Nanobody edits against an actinomycete glycosyl transferase

The target is a glycosyl transferase from Actinomycetes, possibly a single domain of it: MATDSVVNVCFHGVGTPQRELEPGEDVYWVDVDRFRRILDEVATWPSVRISFDDGNASDVEIGLPELAERGLTADFFVVAGRLDKPGSLGVDHVHELRDRGMEIGTHGMWHRSWRGLDEAESHDELVAARDRLTEVVGHVVDSAALPLGQYDRTVLGALRRNGYRRVYSSDRRTARRGSWLQPRYSVRRHDTAEGLRAEILSAPPLTRRVRATAVGVVKRWR

The starting nanobody, numbered sequentially along its chain, is: QVQLQESGGGLVQAGGSLRLSCAASGITISRLIQAWYRQTPGKQRERIAIIFLGGITNYVDSVKGRFTISRDDAKNTMYLQMNSLIPEDTAVYYCNLIKRHRDGGENFWGRGTQVTVSS

Co-folded model of the target and the binder:
């Protein structure tokens, strides 16, 4: 029986960064051994999707081989403006991810919040970035992950009008499988496989779910 | 329909060995994640050994060096070799297959086999 729910687990960077990190970004970089242990754990979960944000070089250098050795696939949300820059994925790396059965999505052009964008900025982030990635990938890129986990009703409206099939947030809760907006658990530097299992699979079903749902409602309507 | 049947359990003296088998029907195991779990009364089921598609294996610390997970693709059967058994290894042992999809996984479980280690 297929379940109605899925857990989206999101990584950002693995190992040692090869570029200057943004303020607060280091919290989302995990060492390689911890990454492996977390992969081993989530690989056994009955309903899980794996994703990577930012298009870091570690996606292809570490993420891809570790996924392949475990028979896993993932979605990679790439910041189009970082393509071919030091420490980030290049065009050839995106081809390798695609050719190995991974999905490519957009993380915008400049890794900036999509809240409060003017028309030119919105076009750049939601249209031009997608077009660039579509050209690189060779087929339509129609999923997005929200930079910085930030959104409001204006952002979501813009994404719907631009025809995005699925949008991923960082609202730490289980997703409904068919939902257009997909919350994700972003893995942090000190997360452990055991801690993630406890937080995600053993969470009290009603009170915690009600609170997480309420936070998501506030974000969607603000 | 998928069926998993464990065998090879039983009573063994401490220090002894057992080899558990898990025969699969209705599914081909060679491209699946394979694991062994055990459960003692009153405790949650614990994954003790796992083998991934690429051959990577992992074990919980309490069995590392003593237990070995393996498979025979020609017989569509997975195994758990259990050496240097101690009374704390007494449990029901379950085999598990995981078929991964892009957005989830499908778990298949055996019925379990009892292992009892006497002092």
């Amino acid at each position: 029986m297929a379940t109605d729910s899925v857990v989206n687990v999101c990584f950002h960077g693995v190992g040692t960064p090869q570029r200057e990190l943004e303020p607060g970004e280091d919290v989302y970089w995990v060492d390689v051994d911890r990454f492996r242990r977390i992969l081993d754990e989530v690989a056994t979960w009955p309903s899980v999707r794996i994703s990577f944000d930012d298009g870091n070089a570690s996606d292809v250098e570490i993420g891809l081989p570790e996924l392949a050795e475990r028979g896993l696939t993932a979605d990679f949300f790439v910041v189009a403006g970082r393509l071919d820059k030091p420490g980030s994925l290049g065009v050839d790396h995106v081809h390798e991810l695609r050719d190995r059965g991974m999905e490519i999505g957009t993380h915008g052009m400049w890794h900036r919040s999509w809240r409060g964008l003017d028309e030119a900025e919105s076009h750049d982030e939601l249209v031009a970035a997608r077009d660039r990635l579509t050209e690189v990938v060779g087929h339509v890129v129609d999923s997005a992950a929200l930079p910085l986990g930030q959104y409001d009703r204006t952002v979501l409206g813009a994404l719907r009008r631009n025809g995005y099939r699925r949008v991923y947030s960082s609202d730490r809760r289980t997703a409904r499988r068919g939902s257009w907006l997909q919350p994700r658990y972003s893995v942090r530097r000190h997360d452990t496989a055991e801690g993630l299992r406890a937080e995600i699979l053993s969470a009290p079903p009603l009170t915690r779910r009600v609170r997480a749902t309420a936070v998501g409602v506030v974000k969607r309507w603000r | 329909q998928v069926q998993l049947q464990e065998s090879g359990g039983g009573l063994v003296q401490a220090g002894g060995s057992l080899r558990l088998s898990c025969a699969a029907s209705g599914i081909t195991i060679s491209r699946l994640i394979q694991a062994w779990y055990r459960q003692t009364p009153g405790k949650q089921r614990e994954r003790i050994a796992i083998i991934f598609l690429g051959g990577i294996t992992n074990y919980v610390d309490s069995v590392k060096g003593r237990f070995t997970i393996s498979r025979d693709d020609a017989k569509n059967t997975m195994y758990l070799q259990m050496n240097s058994l101690i009374p704390e290894d007494t449990a029901v042992y379950y085999c598990n297959l995981i078929k991964r999809h892009r957005d989830g996984g499908e778990n298949f479980w055996g019925r379990g086999t009892q292992v009892t280690v006497s002092s």

All structures and binding effects described here are predicted, not measured.

With I33V/N58G/R102K/D103L, predicted affinity falls sharply, and the mutant has no reliable pose. In the starting design, binder Asn58 hydrogen-bonds to target Asp40, while CDR3 residues Arg102 and Asp103 form salt bridges, the first with target Asp75 and the second with target Arg49 and Arg177. Glycine and leucine cannot supply the lost polar side chains, but no single edit can be blamed.

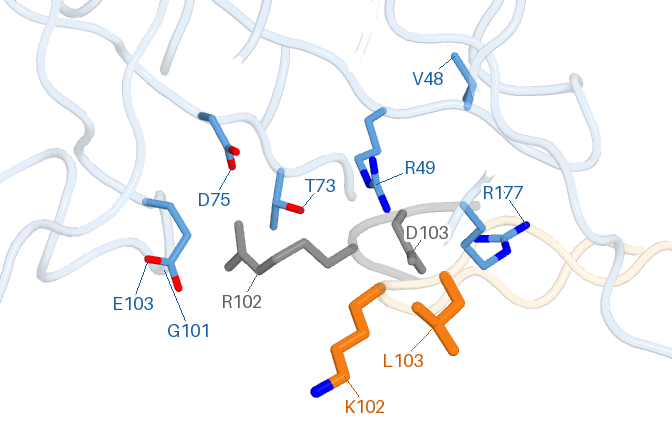
R102K/D103L laid onto the starting pose near target Arg49, Asp75 and Arg177, with old side chains gray, new ones orange and target residues blue. Only one of the repeated predictions is pictured each time, with dashes for its possible hydrogen bonds; a bond that most other predictions lack is treated as absent in the text.

L53N, in CDR2, leaves computed binding about the same. Binder Leu53 only grazes target Glu69, Arg70 and Gly71, whereas asparagine hydrogen-bonds to the Gly71 backbone. That bond may merely replace one with water. The starting design remains the current lead.

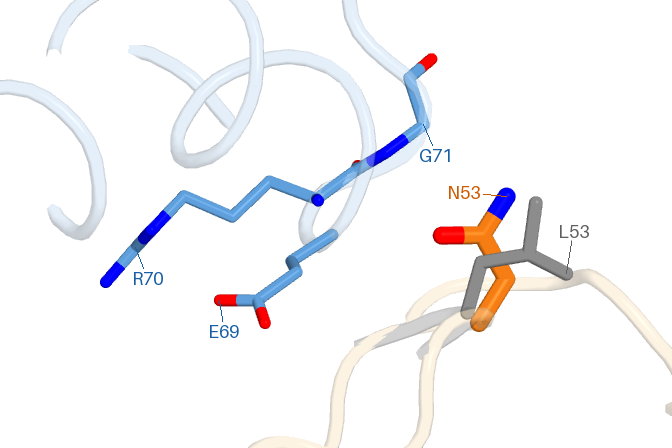
L53N beside target Glu69, Arg70 and Gly71.

The CDR3 mutant I98K/R100Y/R102G/D103N is far less likely to bind, by the model, and cannot be placed with confidence. In the current lead, Ile98 rests on target Thr44, and Arg100 hydrogen-bonds to the backbone of target Ala43 and Trp45. The edits replace both and also remove the charges at binder positions 102 and 103, so their individual costs are unknown.

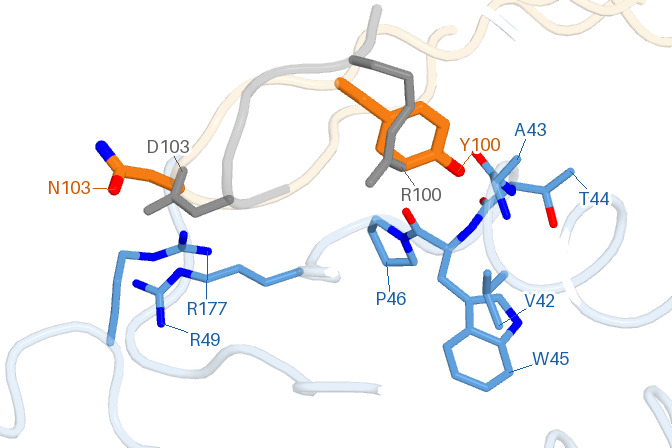
R100Y/D103N laid onto the starting pose near target Ala43, Trp45, Arg49 and Arg177.

N107H comes out ahead in the prediction and becomes the current lead. Binder Asn107 makes only a glancing contact with target Pro46, but histidine hydrogen-bonds to the backbone of target Thr44. Binder Asp103 also gains a backbone-to-backbone bond with target Val48, suggesting that CDR3 sits better along this stretch.

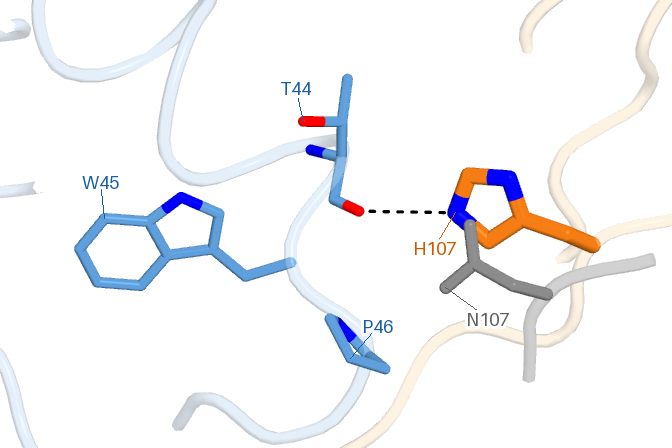
N107H beside target Thr44, Trp45 and Pro46.

Computed binding goes down steeply with D103R, and no dependable pose emerges. The binder's aspartate pairs with target Arg49 and Arg177, so arginine would bring a positive charge up against two others. Repulsion and the lost salt bridges are the likely causes, and the edit is dropped.

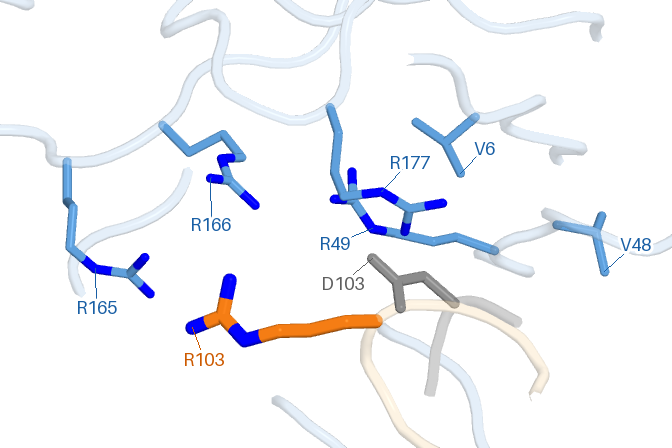
D103R with target Val48, Arg49, Arg166 and Arg177.

G105W falls far behind in the prediction, also without a credible pose. Binder Gly105 lies close enough to target Pro46 for their backbones to hydrogen-bond. A bulky indole probably cannot fit without pushing the chains apart, and the current lead keeps glycine.

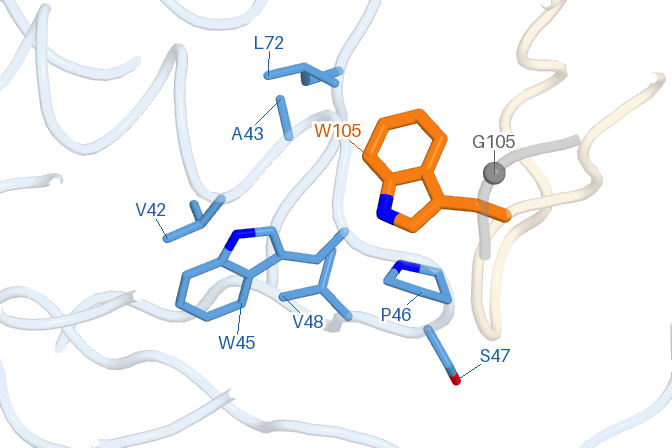
G105W with target Trp45, Pro46, Ser47 and Val48.

For D103E, predicted affinity is essentially unchanged. Glutamate keeps the backbone bond to target Val48 and the salt bridges to Arg49 and Arg177. It adds a bridge to target Arg166 but loses the hydrogen bond between backbone and Arg177. Either acid appears to suit this basic patch, and the current lead retains aspartate.

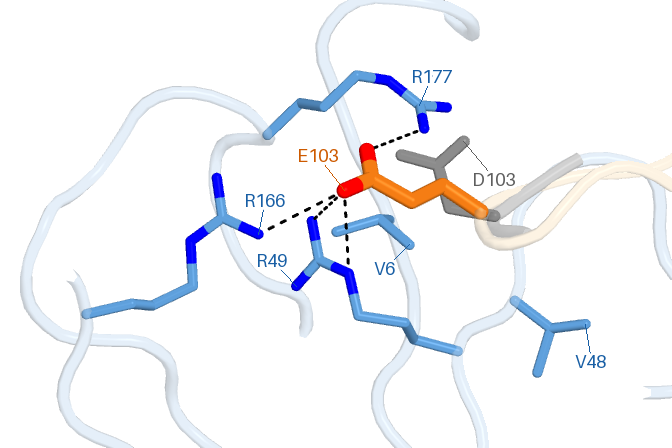
D103E with target Val48, Arg49, Arg166 and Arg177.

Predicted affinity rises with G104L, which is carried forward. Binder Gly104 skims the target from Trp45 to Val48, whereas leucine packs against target Arg177. Binder Phe52 and Asp103 also pick up packing with target Ala43 and Val6, respectively. The added nonpolar contact plausibly outweighs two losses: binder Arg100 leaves target Leu72, and binder Arg102 gives up its salt bridge with target Asp75.

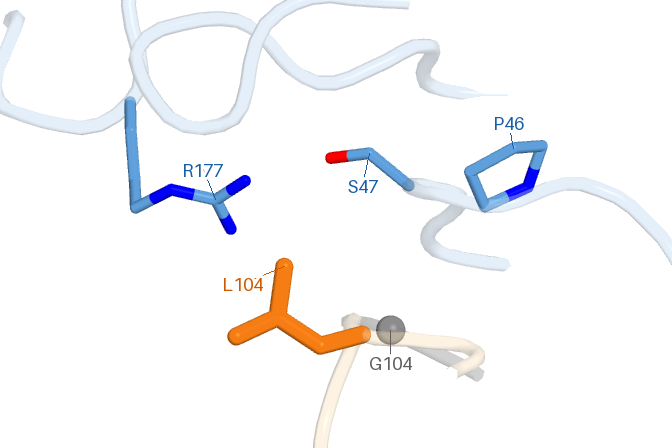
G104L beside target Pro46, Ser47 and Arg177.

F52V/G54L makes the nanobody much less likely to bind, by the model, and is discarded. The ring of binder Phe52 spans target Asp40, Ala43 and Arg70, but valine reaches only Ala43. Leu54 lies against target Glu69 and Arg70, without the backbone bond that glycine makes to Glu69. Binder Arg47 and Ile56 also lose packing with target Thr44 and Glu69, respectively. Either edit could be unsettling CDR2.

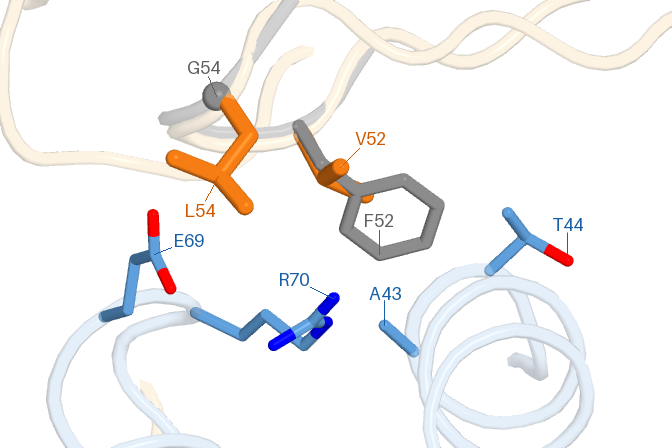
F52V/G54L, with the old binder laid onto the new pose, near target Ala43, Thr44, Glu69 and Arg70.

Under I33T/L53T/L104D/G105W, computed binding drops heavily and the pose is unresolved. Binder Ile33 and Leu53 have only marginal contacts to lose, while aspartate replaces the leucine resting on target Arg177. Since G105W alone has a similar effect, it may be sufficient here, and little can be learned about the other edits.

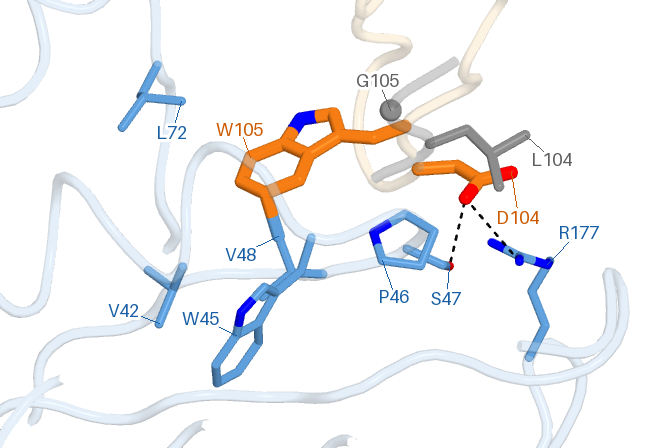
L104D/G105W with target Pro46, Ser47, Val48 and Arg177.

I33Q/G105L comes out far behind in the prediction, with no trustworthy pose. Leucine, like tryptophan, may be too large where the binder's backbone meets target Pro46. A cost from glutamine at binder position 33, which borders target Ala43 and Arg70, cannot be excluded. The current lead is unchanged.

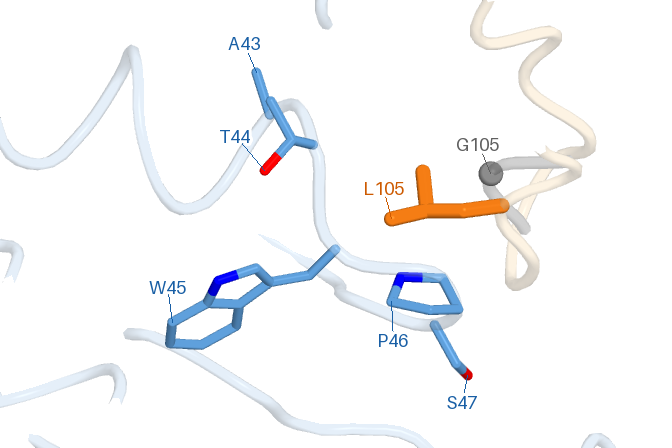
G105L laid onto the current lead's pose near target Trp45, Pro46 and Ser47.

With I56L/G105A, predicted affinity rises sharply, and this mutant becomes the current lead. Binder Ala105 preserves the backbone bond to target Pro46 and adds packing against it, so a methyl group seems to fit where larger groups may not. Leu56 extends the isoleucine's contact with target Glu69 to include Arg70. Binder Leu104 gains contact with target Ser47, and framework Arg47 shifts from target Thr44 to Asp40, although binder Gly54 loses its bond to Glu69 and Asp103 leaves target Val6. The two edits share the credit.

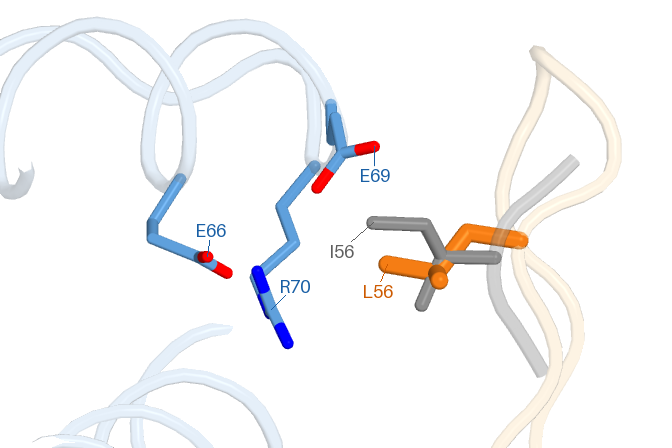
I56L beside target Glu66, Glu69 and Arg70.

Computed binding goes down by a wide margin for T28S/F52Y, and neither edit is kept. Binder position 28 has no stable target contact before or after. Tyr52 holds only target Asp40, giving up Ala43 and Arg70. Binder Asn58 and Arg47 lose their contacts with Asp40, Leu56 leaves Arg70, and Arg47 approaches the like-charged target Arg197. Binder Ile33 and Leu53 gain some packing, but the pattern suggests a less favorable seating.

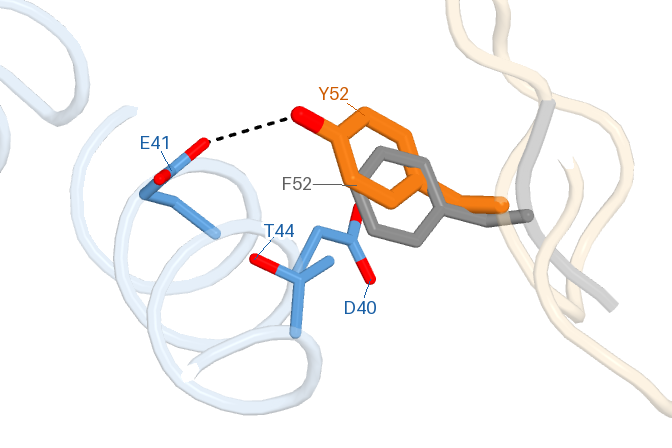
F52Y, with the old binder laid onto the new pose, near target Asp40, Glu41 and Thr44.

Q34L/G54S/T57Q/D103E is more likely to bind, by the model, and takes over as the current lead. Binder Gly54 has no steady contact at this stage, whereas serine packs against target Glu69 and hydrogen-bonds to its backbone. Glu103 reproduces the aspartate's contacts with target Val48, Arg49 and Arg177, and binder positions 34 and 57 still make no lasting contact. Serine offers the most visible explanation, though its effect is not isolated.

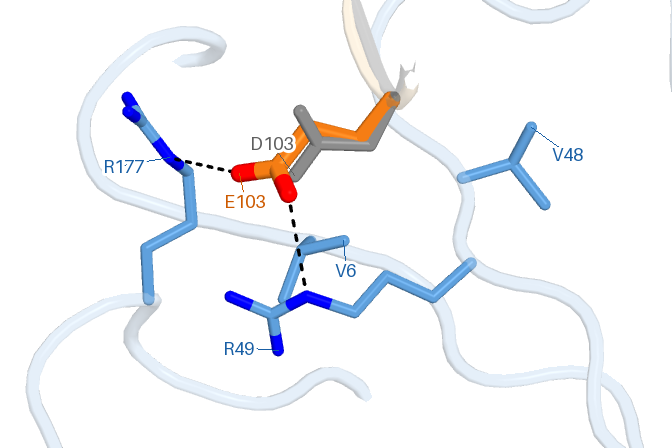
D103E with target Val6, Val48, Arg49 and Arg177.

F52Y alone comes out level in the prediction, so the current lead keeps phenylalanine. The binder's tyrosine retains packing on target Ala43 and Arg70 and trades packing on Asp40 for a hydrogen bond. Tyrosine is therefore tolerated in this background. The large predicted loss with T28S/F52Y may reflect T28S or the different neighboring residues, and the contacts do not settle which.

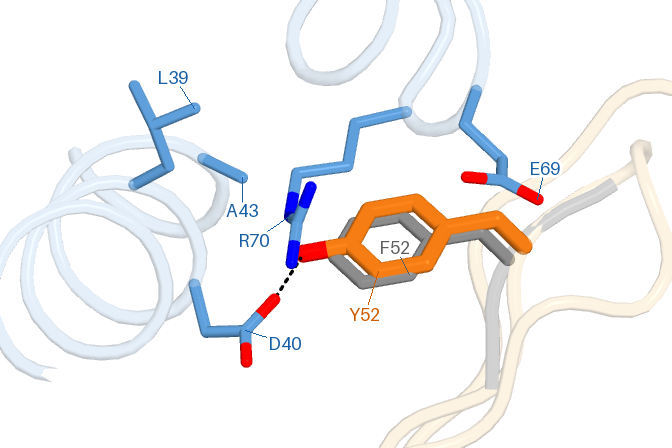
F52Y with target Asp40, Ala43, Glu69 and Arg70.

The best design carries Q34L/G54S/I56L/T57Q/D103E/G104L/G105A/N107H. It has a confidently modelled interface and comes out far ahead of the start in the prediction. Its sequence is: QVQLQESGGGLVQAGGSLRLSCAASGITISRLILAWYRQTPGKQRERIAIIFLSGLQNYVDSVKGRFTISRDDAKNTMYLQMNSLIPEDTAVYYCNLIKRHRELAEHFWGRGTQVTVSS

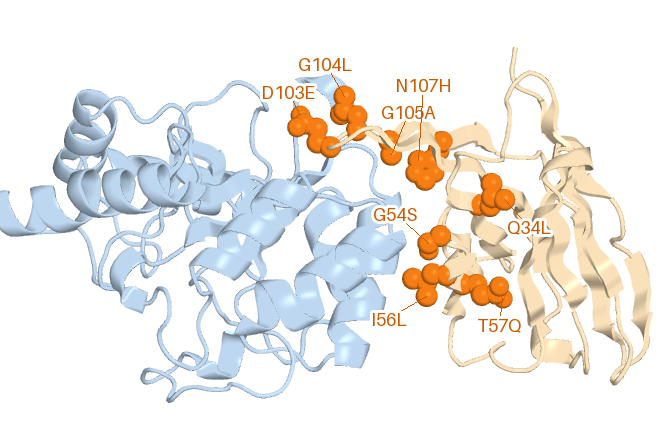
The final complex, with the target pale blue, the binder pale orange and side chains that differ from the start as orange spheres.

The predictions favor a CDR3 that follows the target from Ala43 to Arg49, largely through hydrogen bonds to its backbone. Binder Arg100 and His107 supply such bonds, with Ile98 resting on target Thr44. Binder position 103 needs an acid, aspartate or glutamate, facing target Arg49 and Arg177. Leucine suits position 104, while position 105 calls for a small residue against target Pro46, with alanine in the best design.

On the target helices bearing Asp40 and Arg70, the predictions favor an aromatic ring at binder position 52. The best design surrounds it with Ser54 at target Glu69, Leu56 on Arg70 and Asn58 bonded to Asp40. Its framework Arg47 and Asp61 form salt bridges with target Glu41 and Arg37, respectively, though neither is tested by an edit. The clearest things to avoid are a positive charge at binder position 103 and bulk at 105. Shrinking position 52 while enlarging 54 is also disfavored, and an extra hydrogen bond or salt bridge does not by itself ensure higher predicted affinity.